# Substitutions in a nanobody against an Acidobacteriota HPt domain

The target is an HPt domain-containing protein from an Acidobacteriota bacterium: MRGRKTLDAQALLATVDGDKEFLRRLVDLFFESCPGYLSEMRDSIARGHREGFCKAAHALKGGLGALHADASFDPALQMERIGREGNLAEAGQLQTVLEQELELLRPALTDLAERGAG

The starting binder is a 122-residue nanobody: QVQLQESGGGSVQPGGSLTLSCAASGYTSNIFADGWFRQAPGKENEGVAAILAATGLTTYADSVKGRFTISRDNAKDTVYLRMNSLKPEDTAIYYCASLVYDEDTPKSYLYWGQGTQVTVSS

Structure prediction before any mutation:
Amino acid sequence: MRGRKTLDAQALLATVDGDKEFLRRLVDLFFESCPGYLSEMRDSIARGHREGFCKAAHALKGGLGALHADASFDPALQMERIGREGNLAEAGQLQTVLEQELELLRPALTDLAERGAG
Amino acid sequence: QVQLQESGGGSVQPGGSLTLSCAASGYTSNIFADGWFRQAPGKENEGVAAILAATGLTTYADSVKGRFTISRDNAKDTVYLRMNSLKPEDTAIYYCASLVYDEDTPKSYLYWGQGTQVTVSS
Repeated sequence: MRGRKTLDAQALLATVDGDKEFLRRLVDLFFESCPGYLSEMRDSIARGHREGFCKAAHALKGGLGALHADASFDPALQMERIGREGNLAEAGQLQTVLEQELELLRPALTDLAERGAG
Repeated sequence: QVQLQESGGGSVQPGGSLTLSCAASGYTSNIFADGWFRQAPGKENEGVAAILAATGLTTYADSVKGRFTISRDNAKDTVYLRMNSLKPEDTAIYYCASLVYDEDTPKSYLYWGQGTQVTVSS
């Protein structure tokens, strides 16, 4: 999990065709959505609500993949997999890792959207 | 693996309204966000509005705030752009786009429609 890039900035800029304003708007929307997904996953672990957990993990994984956020994507993918076929009791530790990676990701995305590839 | 088809373009007078539609087909469950872009003659492509597929959260370019509304019907995989109070400077080819993560490549892609012309003139 650690050792992957927080953000592949060049790939993301290429994907949005260099449109930094569009990128900034997407980043703002993504991080506006994150607290709801993280809350749903933690609540679902506590209650054993597998369907809600899977949906939230899937949405986070998809967004992180779309944003080329490899270090956050990996734990989100593992969360989704646990939700489909694993033991939800194991997800709490992994969600802590995911949350730590998201804290690193936010400033990286904000910086890219404001200054471009760097 | 996502195909987008726009409709609803045309000609209107200043102050008029149009609604554009963008129907998505293919592997649409992997769409993270949809957007509308426009390109006026001699200008760069401009992102006009975007919507997150999972939450419905929206954002707009300053030039269209209060006049344009993006929405998504998840049951139909269709994105709309309702344009009110149209001005001559809104004249452009409008493109819908979908941002998708493909786990198999693994890459993200911005898929594009073919474009629909909107002309605002007296």

The site is mostly helical. It includes hydrophobic target residues (Phe22, Leu26, Leu29, Phe30), a stretch of small ones (Gly62, Gly63, Gly65, Ala66) and charged ones such as Arg25 and Lys61. Numbering is sequential along each chain, not by an antibody scheme.

All structures and outcomes here are computed, with no experimental confirmation. Each variant is built on the best design so far, called the template, and substitutions always refer to the nanobody.

## Pro106Arg + Leu110Phe

In CDR3, Pro106 has no steady contact and Leu110 touches target Val16. The double mutant should bind more avidly than the starting design, and it becomes the template.

Arg106 meets target Phe73 and forms a salt bridge with Asp74, while Phe110 spreads across target Thr15, Val16 and Phe22. Either the charge pair or the broader hydrophobic contact could help.

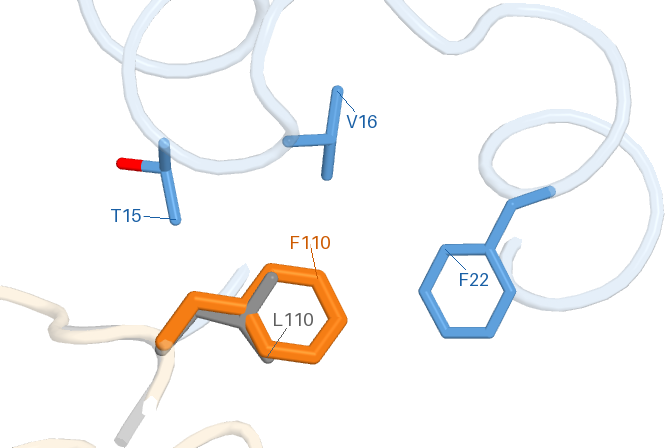
Leu110Phe beside target Thr15, Val16 and Phe22, with the old side chain gray, the new one orange and the target blue. Dashes in these pictures mark polar contacts in a single prediction; a bond that most other predictions lack is treated as absent in the text.

## Thr59Leu

Thr59, in CDR2, rests against target Arg25 and Leu29. The variant is predicted to bind far worse and is dropped.

Leucine keeps both neighbors and reaches target Asp28. A larger, purely hydrophobic side chain probably suits this charged edge poorly.

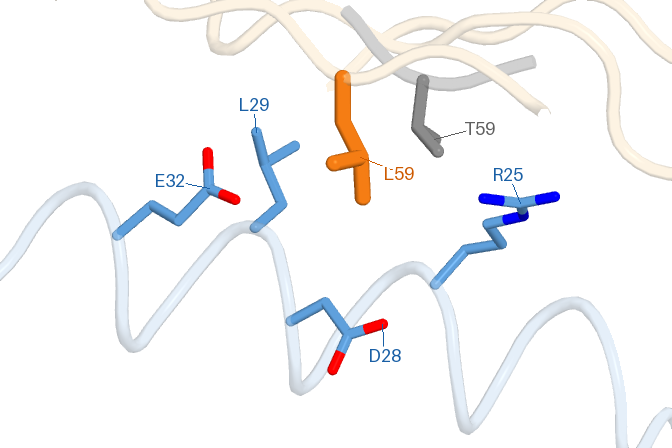
Thr59Leu with target Arg25, Asp28, Leu29 and Glu32.

## Tyr101Thr

Tyr101, in CDR3, lies over target Gly65, Ala66 and Phe73. Predicted affinity increases, so threonine is carried forward.

Thr101 gives up target Phe73, stays on Gly65 and hydrogen bonds to the Ala66 backbone. That bond may more than repay the lost packing.

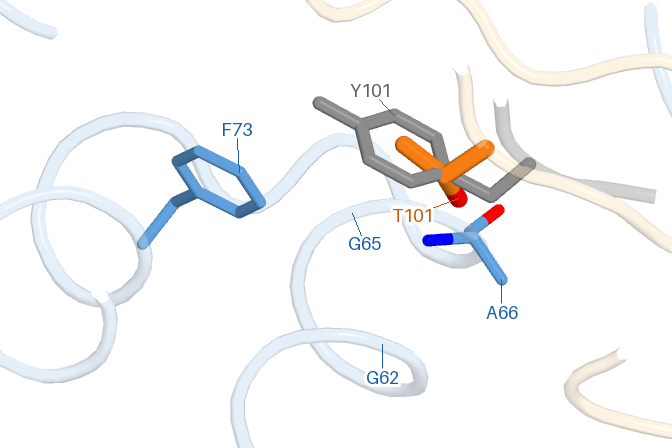
Tyr101Thr with target Gly62, Gly65, Ala66 and Phe73.

## Phe32Ile + Arg106Leu + Ser108Gly

CDR1's Phe32 nestles among target Leu26, Phe30, Gly62, Gly63 and Ala66. Arg106 touches target Arg4, Phe73 and Asp74, and Ser108 touches target Ala66 and His68. This mutant should bind far less avidly, so the template stays.

Ile32 retains only target Gly62 and Ala66, and Leu106 loses the salt bridge. Gly108's new backbone hydrogen bonds apparently cannot compensate.

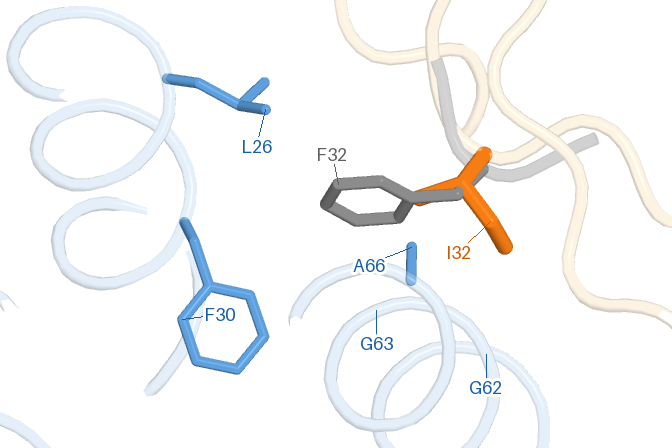
Phe32Ile with target Leu26, Phe30, Gly62, Gly63 and Ala66.

## Ala50Val + Thr101Trp + Glu103Asp

Ala50 touches target Phe22, and Thr101 bonds to the target's Ala66 backbone. Glu103 pairs with target Lys61 but sits near Glu80. The variant binds better in the prediction, and all three substitutions stay.

Val50 adds target Leu29, and Trp101 covers target Gly62, Gly65, Ala66 and Phe73, where the glycines leave room for a flat ring. The shorter Asp103 keeps its salt bridge without approaching the like charge. Any of these might contribute, and the gain comes despite Arg106 losing its own salt bridge.

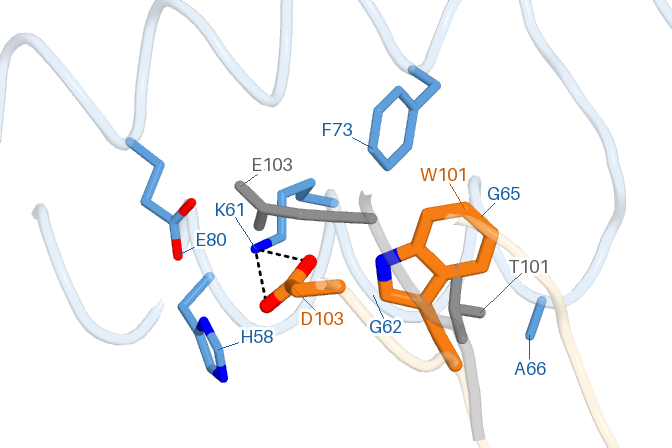
Thr101Trp + Glu103Asp with target Lys61, Gly62, Gly65, Ala66, Phe73 and Glu80.

## Asn30Gly + Phe32Val + Leu57Ile

Asn30 grazes target His58, Phe32 sits against target Leu26 and Phe30, and CDR2's Leu57 lies on target Glu32 and Ser33. Modelled affinity decreases, and the variant is discarded.

Gly30 loses contact and Val32 only skims the target, though Ile57 adds target Leu29. Removing the ring at 32 is again a plausible cost.

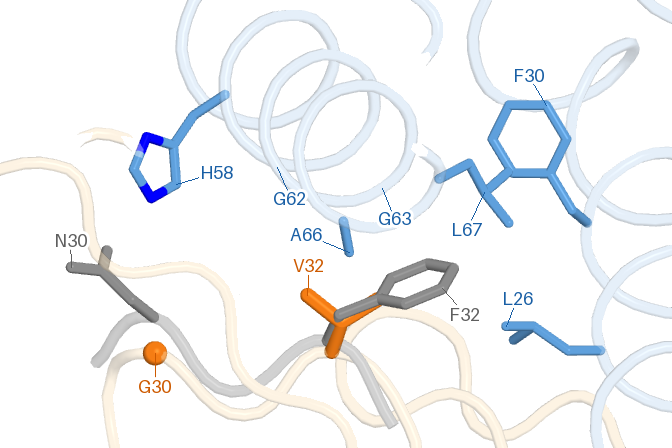
Phe32Val + Asn30Gly with target Leu26, Phe30, His58, Gly63 and Ala66.

## Asn30Tyr + Val50Leu + Ser108Tyr

Asn30 brushes target His58, Val50 contacts target Phe22 and Leu29, and Ser108 hydrogen bonds to target Thr15 and His68. The mutant is expected to bind far less avidly and is rejected.

Tyr30 finds no steady partner, and Leu50 adds target Leu26. Tyr108 turns toward target Gly62 and Gly65, both of which Trp101 loses, suggesting that the rings compete for space.

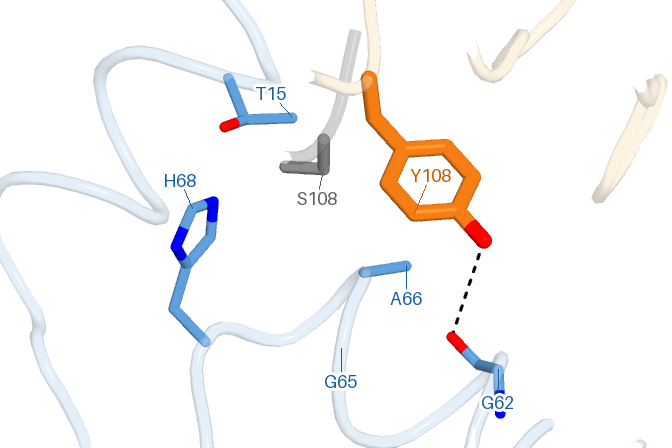
Ser108Tyr with target Thr15, Gly62, Gly65, Ala66 and His68.

## Asn30Asp + Leu52Ile + Ser108Pro

Asn30 and Ser108 start as before, and Leu52 touches target Leu29. This variant is predicted to bind better and becomes the template.

Asp30 hydrogen bonds to target His58, Ile52 stays on target Leu29, and Pro108 fits against target Thr15, Ala66 and His68. Elsewhere, Phe32 reaches target Leu67 and Thr55 bonds to target Ser33. The new bonds or a stiffer CDR3 could explain the gain.

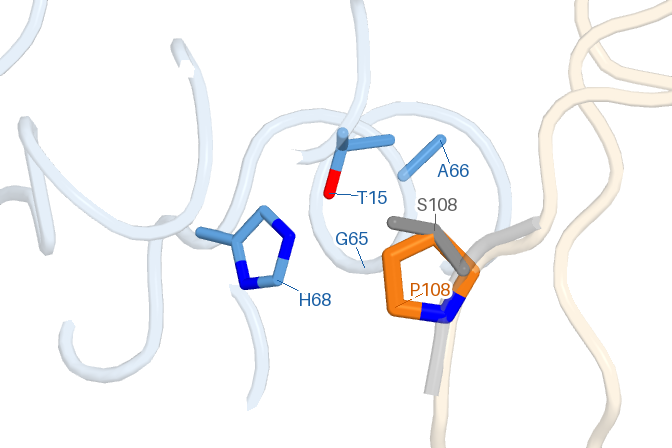
Ser108Pro with target Thr15, Gly65, Ala66 and His68.

## Leu57Ser + Thr59Ile + Phe110Leu

Leu57 covers target Glu32 and Ser33, Thr59 meets target Arg25 and Leu29, and Phe110 spans target Thr15, Val16 and Phe22. Computed affinity falls sharply, and the template stands.

Leu110 keeps the same partners, but Ser57 makes only glancing contact. Ile59 reaches target Asp28 as leucine did, making it a suspect.

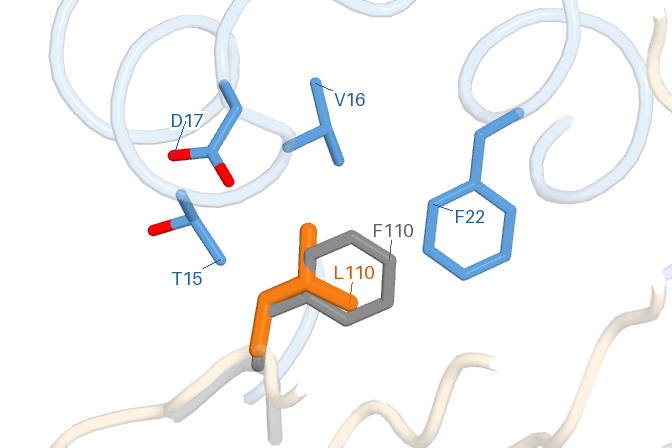
Phe110Leu with target Thr15, Val16, Asp17 and Phe22.

## Asp30Thr + Thr59Asp + Pro108Asn

Asp30 bonds to target His58, Thr59 sits by target Arg25 and Leu29, and Pro108 touches target Thr15, Ala66 and His68. The mutant should bind about as avidly as the template, which is retained.

Thr30 and Asp59 preserve their contacts, and Asn108 hydrogen bonds to all of proline's partners. Compact polar residues appear acceptable at these positions.

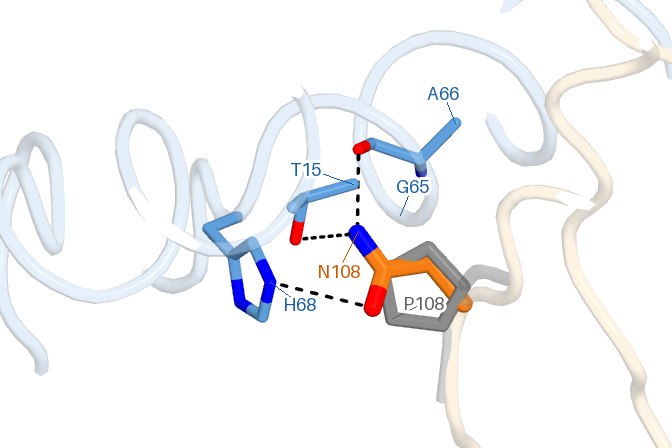
Pro108Asn with target Thr15, Gly65, Ala66 and His68.

## Ala33Gly

Ala33, in CDR1, lightly touches target Leu26. The variant is modelled to bind worse and is dropped.

Gly33 has no steady contact, and the backbone of framework Gly47 loses its hydrogen bond to target Arg25. These small changes do not clearly explain the result.

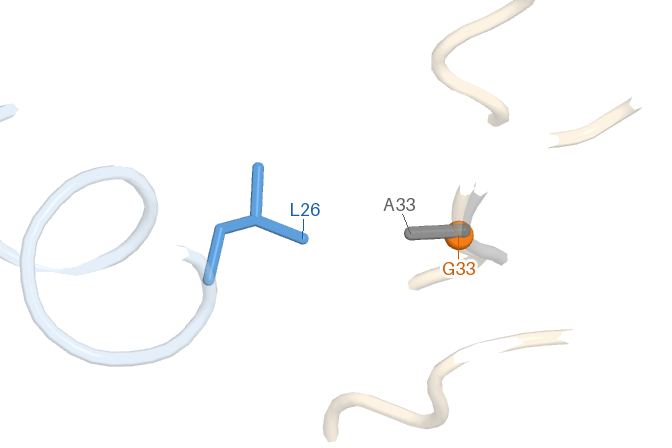
Ala33Gly with target Leu26.

## Ile52Thr + Ala54Ser + Thr59Ile

Ile52 touches target Leu29, Ala54 grazes target Tyr37 and Ala59, and Thr59 contacts target Arg25 and Leu29. Predicted affinity drops steeply, so none is kept.

Thr52 and Ser54 keep their neighbors, while Ile59 trades target Arg25 for Asp28. Asp30's hydrogen bond and some Phe32 packing disappear too, so the disturbance may spread beyond CDR2.

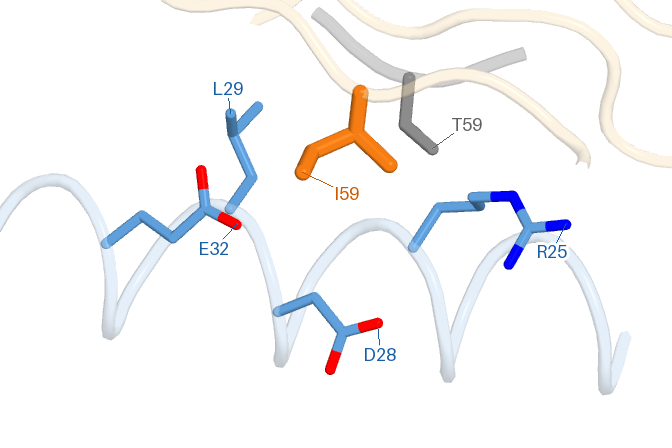
Thr59Ile with target Arg25, Asp28, Leu29 and Glu32.

## Asp30Glu + Leu57Ile

Asp30 bonds to target His58, and Leu57 lies along target Glu32 and Ser33. The mutant should bind less avidly and is set aside.

Glu30 keeps the bond, while Ile57 exchanges target Ser33 for Leu29. Isoleucine's branching may fit less well, or the longer glutamate may be costlier to hold in place.

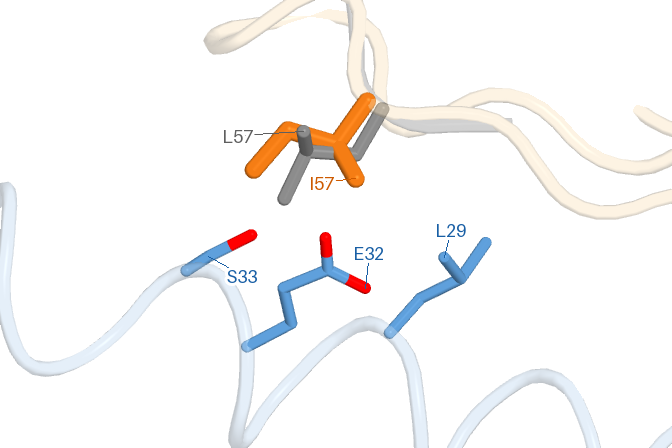
Leu57Ile with target Leu29, Glu32 and Ser33.

## Thr55Ser + Leu57Ala + Thr59Ile

Thr55 bonds to target Ser33 and touches Tyr37, while Leu57 and Thr59 lie along the same target helix. The variant is predicted to bind far worse and is rejected.

Ser55 keeps the bond but loses target Tyr37, and Ala57 scarcely reaches the helix. Ile59 retains threonine's partners, so thinner packing may share the blame.

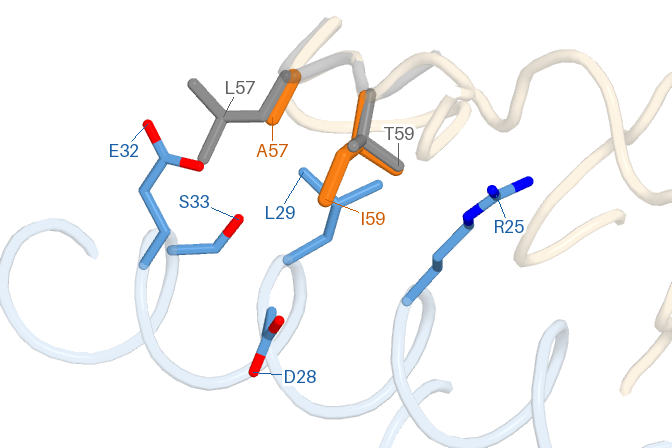
Thr59Ile + Leu57Ala with target Arg25, Asp28, Leu29, Glu32 and Ser33.

## Arg106Tyr

By now Arg106 only brushes target Phe73 and Leu77. Predicted affinity is maintained, and arginine stays.

Tyr106 just grazes target Leu77 and Arg81, suggesting that this position contributes little in this template.

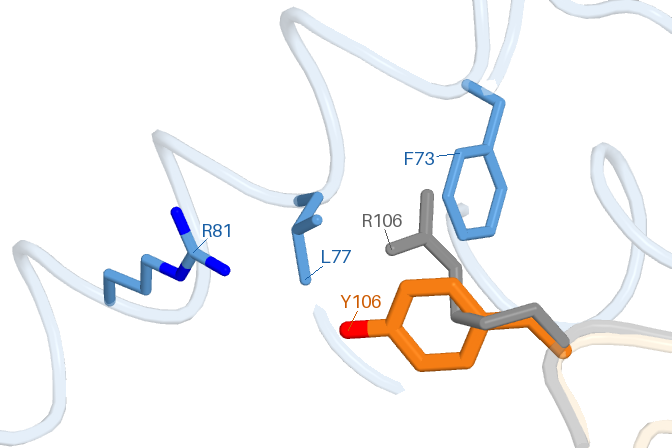
Arg106Tyr with target Phe73, Leu77 and Arg81.

## Phe32Tyr + Arg106His

Phe32 contacts target Leu26, Phe30, Gly63, Ala66 and Leu67, while Arg106 remains peripheral. The mutant is expected to bind less avidly and is dropped.

Tyr32 keeps only target Gly63 and Ala66, and His106 makes no steady contact. Since position 106 tolerated tyrosine, the likelier cost is the hydroxyl at 32 in a hydrophobic pocket.

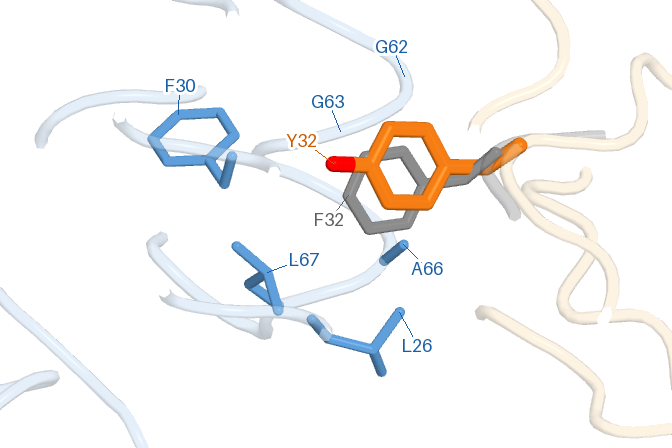
Phe32Tyr with target Leu26, Phe30, Gly63, Ala66 and Leu67.

## Leu57Tyr + Thr58Phe + Trp101His

Leu57 touches target Glu32 and Ser33, Thr58 skims target Leu29, and Trp101 covers target Gly62, Gly65 and Phe73. The variant binds about as well in the prediction, leaving the template unchanged.

Each replacement keeps the same partners, so a smaller ring at 101 and a larger residue at 57 both seem workable.

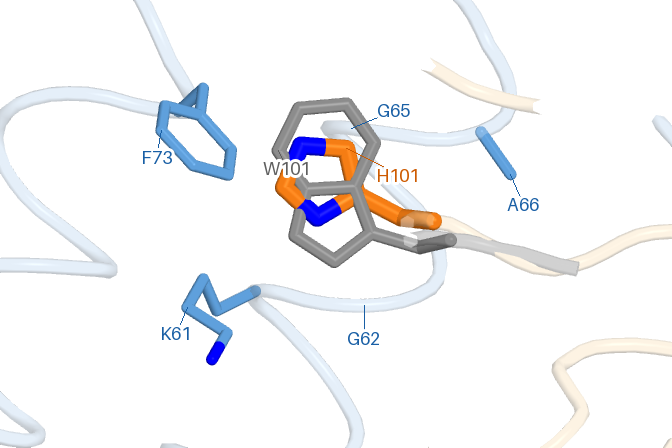
Trp101His with target Lys61, Gly62, Gly65, Ala66 and Phe73.

## Ala33Gly + Ile52Leu + Phe110Leu

Ala33 grazes target Leu26, Ile52 touches target Leu29, and Phe110 spans target Thr15, Val16 and Phe22. Modelled affinity holds steady, and the template stays.

Gly33 and Leu52 keep their partners, while Leu110 holds only target Val16. The ring at 110 therefore looks dispensable here, and the cost of Gly33 seems to depend on context.

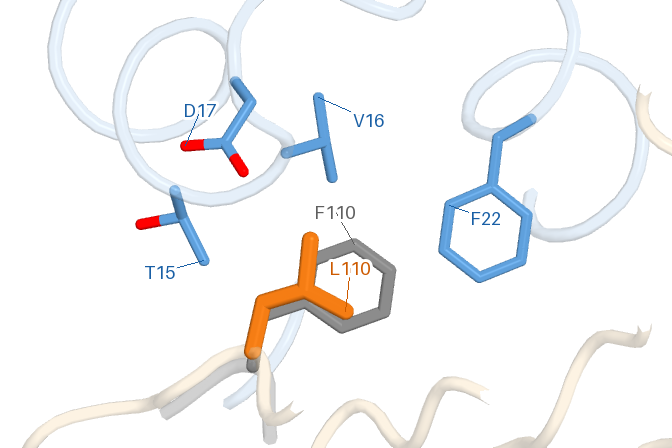
Phe110Leu with target Thr15, Val16, Asp17 and Phe22.

## Ser29Thr + Ala33Ile + Phe110Tyr

Ser29 has no steady contact, Ala33 brushes target Leu26, and Phe110 lies on target Thr15, Val16 and Phe22. The mutant should bind far less avidly and is discarded.

Thr29 stays clear, Tyr110 keeps its partners, and Ile33 presses against target Phe22 and Leu26. Neighboring Phe32 loses target Leu67, which hints at crowding, though the new hydroxyl at 110 could also hurt.

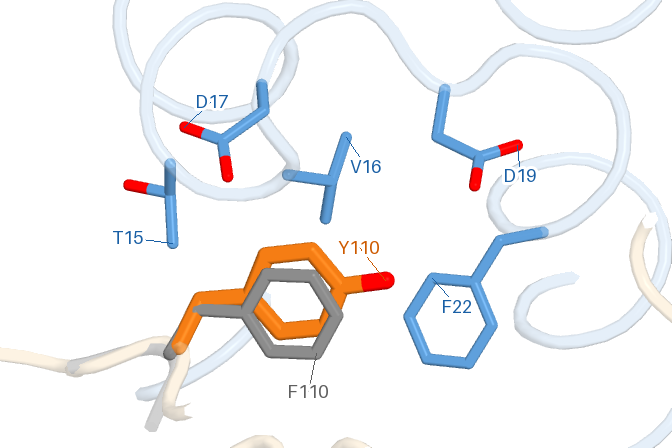
Phe110Tyr with target Thr15, Val16, Asp17, Asp19 and Phe22.

## The best design

The best design carries Asn30Asp + Ala50Val + Leu52Ile + Tyr101Trp + Glu103Asp + Pro106Arg + Ser108Pro + Leu110Phe. It is predicted to bind far better than the start, with a confidently modelled interface.

Its sequence is: QVQLQESGGGSVQPGGSLTLSCAASGYTSDIFADGWFRQAPGKENEGVAVIIAATGLTTYADSVKGRFTISRDNAKDTVYLRMNSLKPEDTAIYYCASLVWDDDTRKPYFYWGQGTQVTVSS

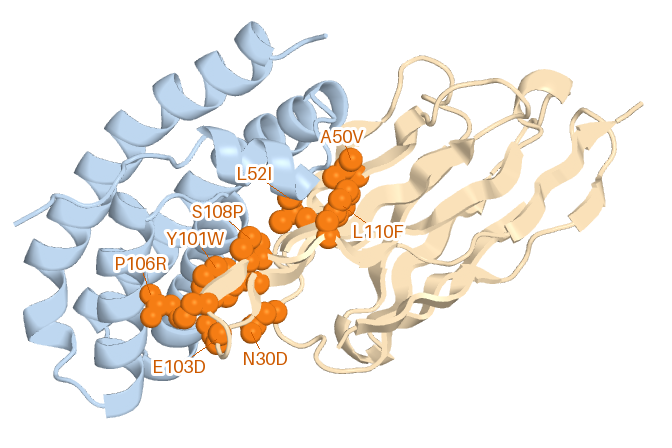
The final complex, with the target pale blue, the binder pale orange and side chains that differ from the start as orange spheres.

## What this target wants

The predictions favor a hydrophobic center. Binder Phe32 fills the pocket by target Leu26, Phe30 and Leu67, and every variant replacing it fares worse, although none changes it alone. Binder Phe37, Val50 and Ile52 cover target Phe22 and Leu29, and phenylalanine or leucine at 110 covers target Val16.

Around that center, they favor a short hydrogen-bonding residue at 30 for target His58, threonine at 55 for target Ser33, and aspartate at 103 for target Lys61. Leucine or tyrosine suits 57, tryptophan or histidine suits the glycine-rich surface under 101, and proline or asparagine suits 108. Position 106 appears flexible.

The clearest thing to avoid is leucine or isoleucine at 59, where threonine or aspartate sits comfortably beside target Arg25. With less certainty, since these changes came in combinations, the predictions also disfavor shrinking 57 and adding bulk at 33 or 108.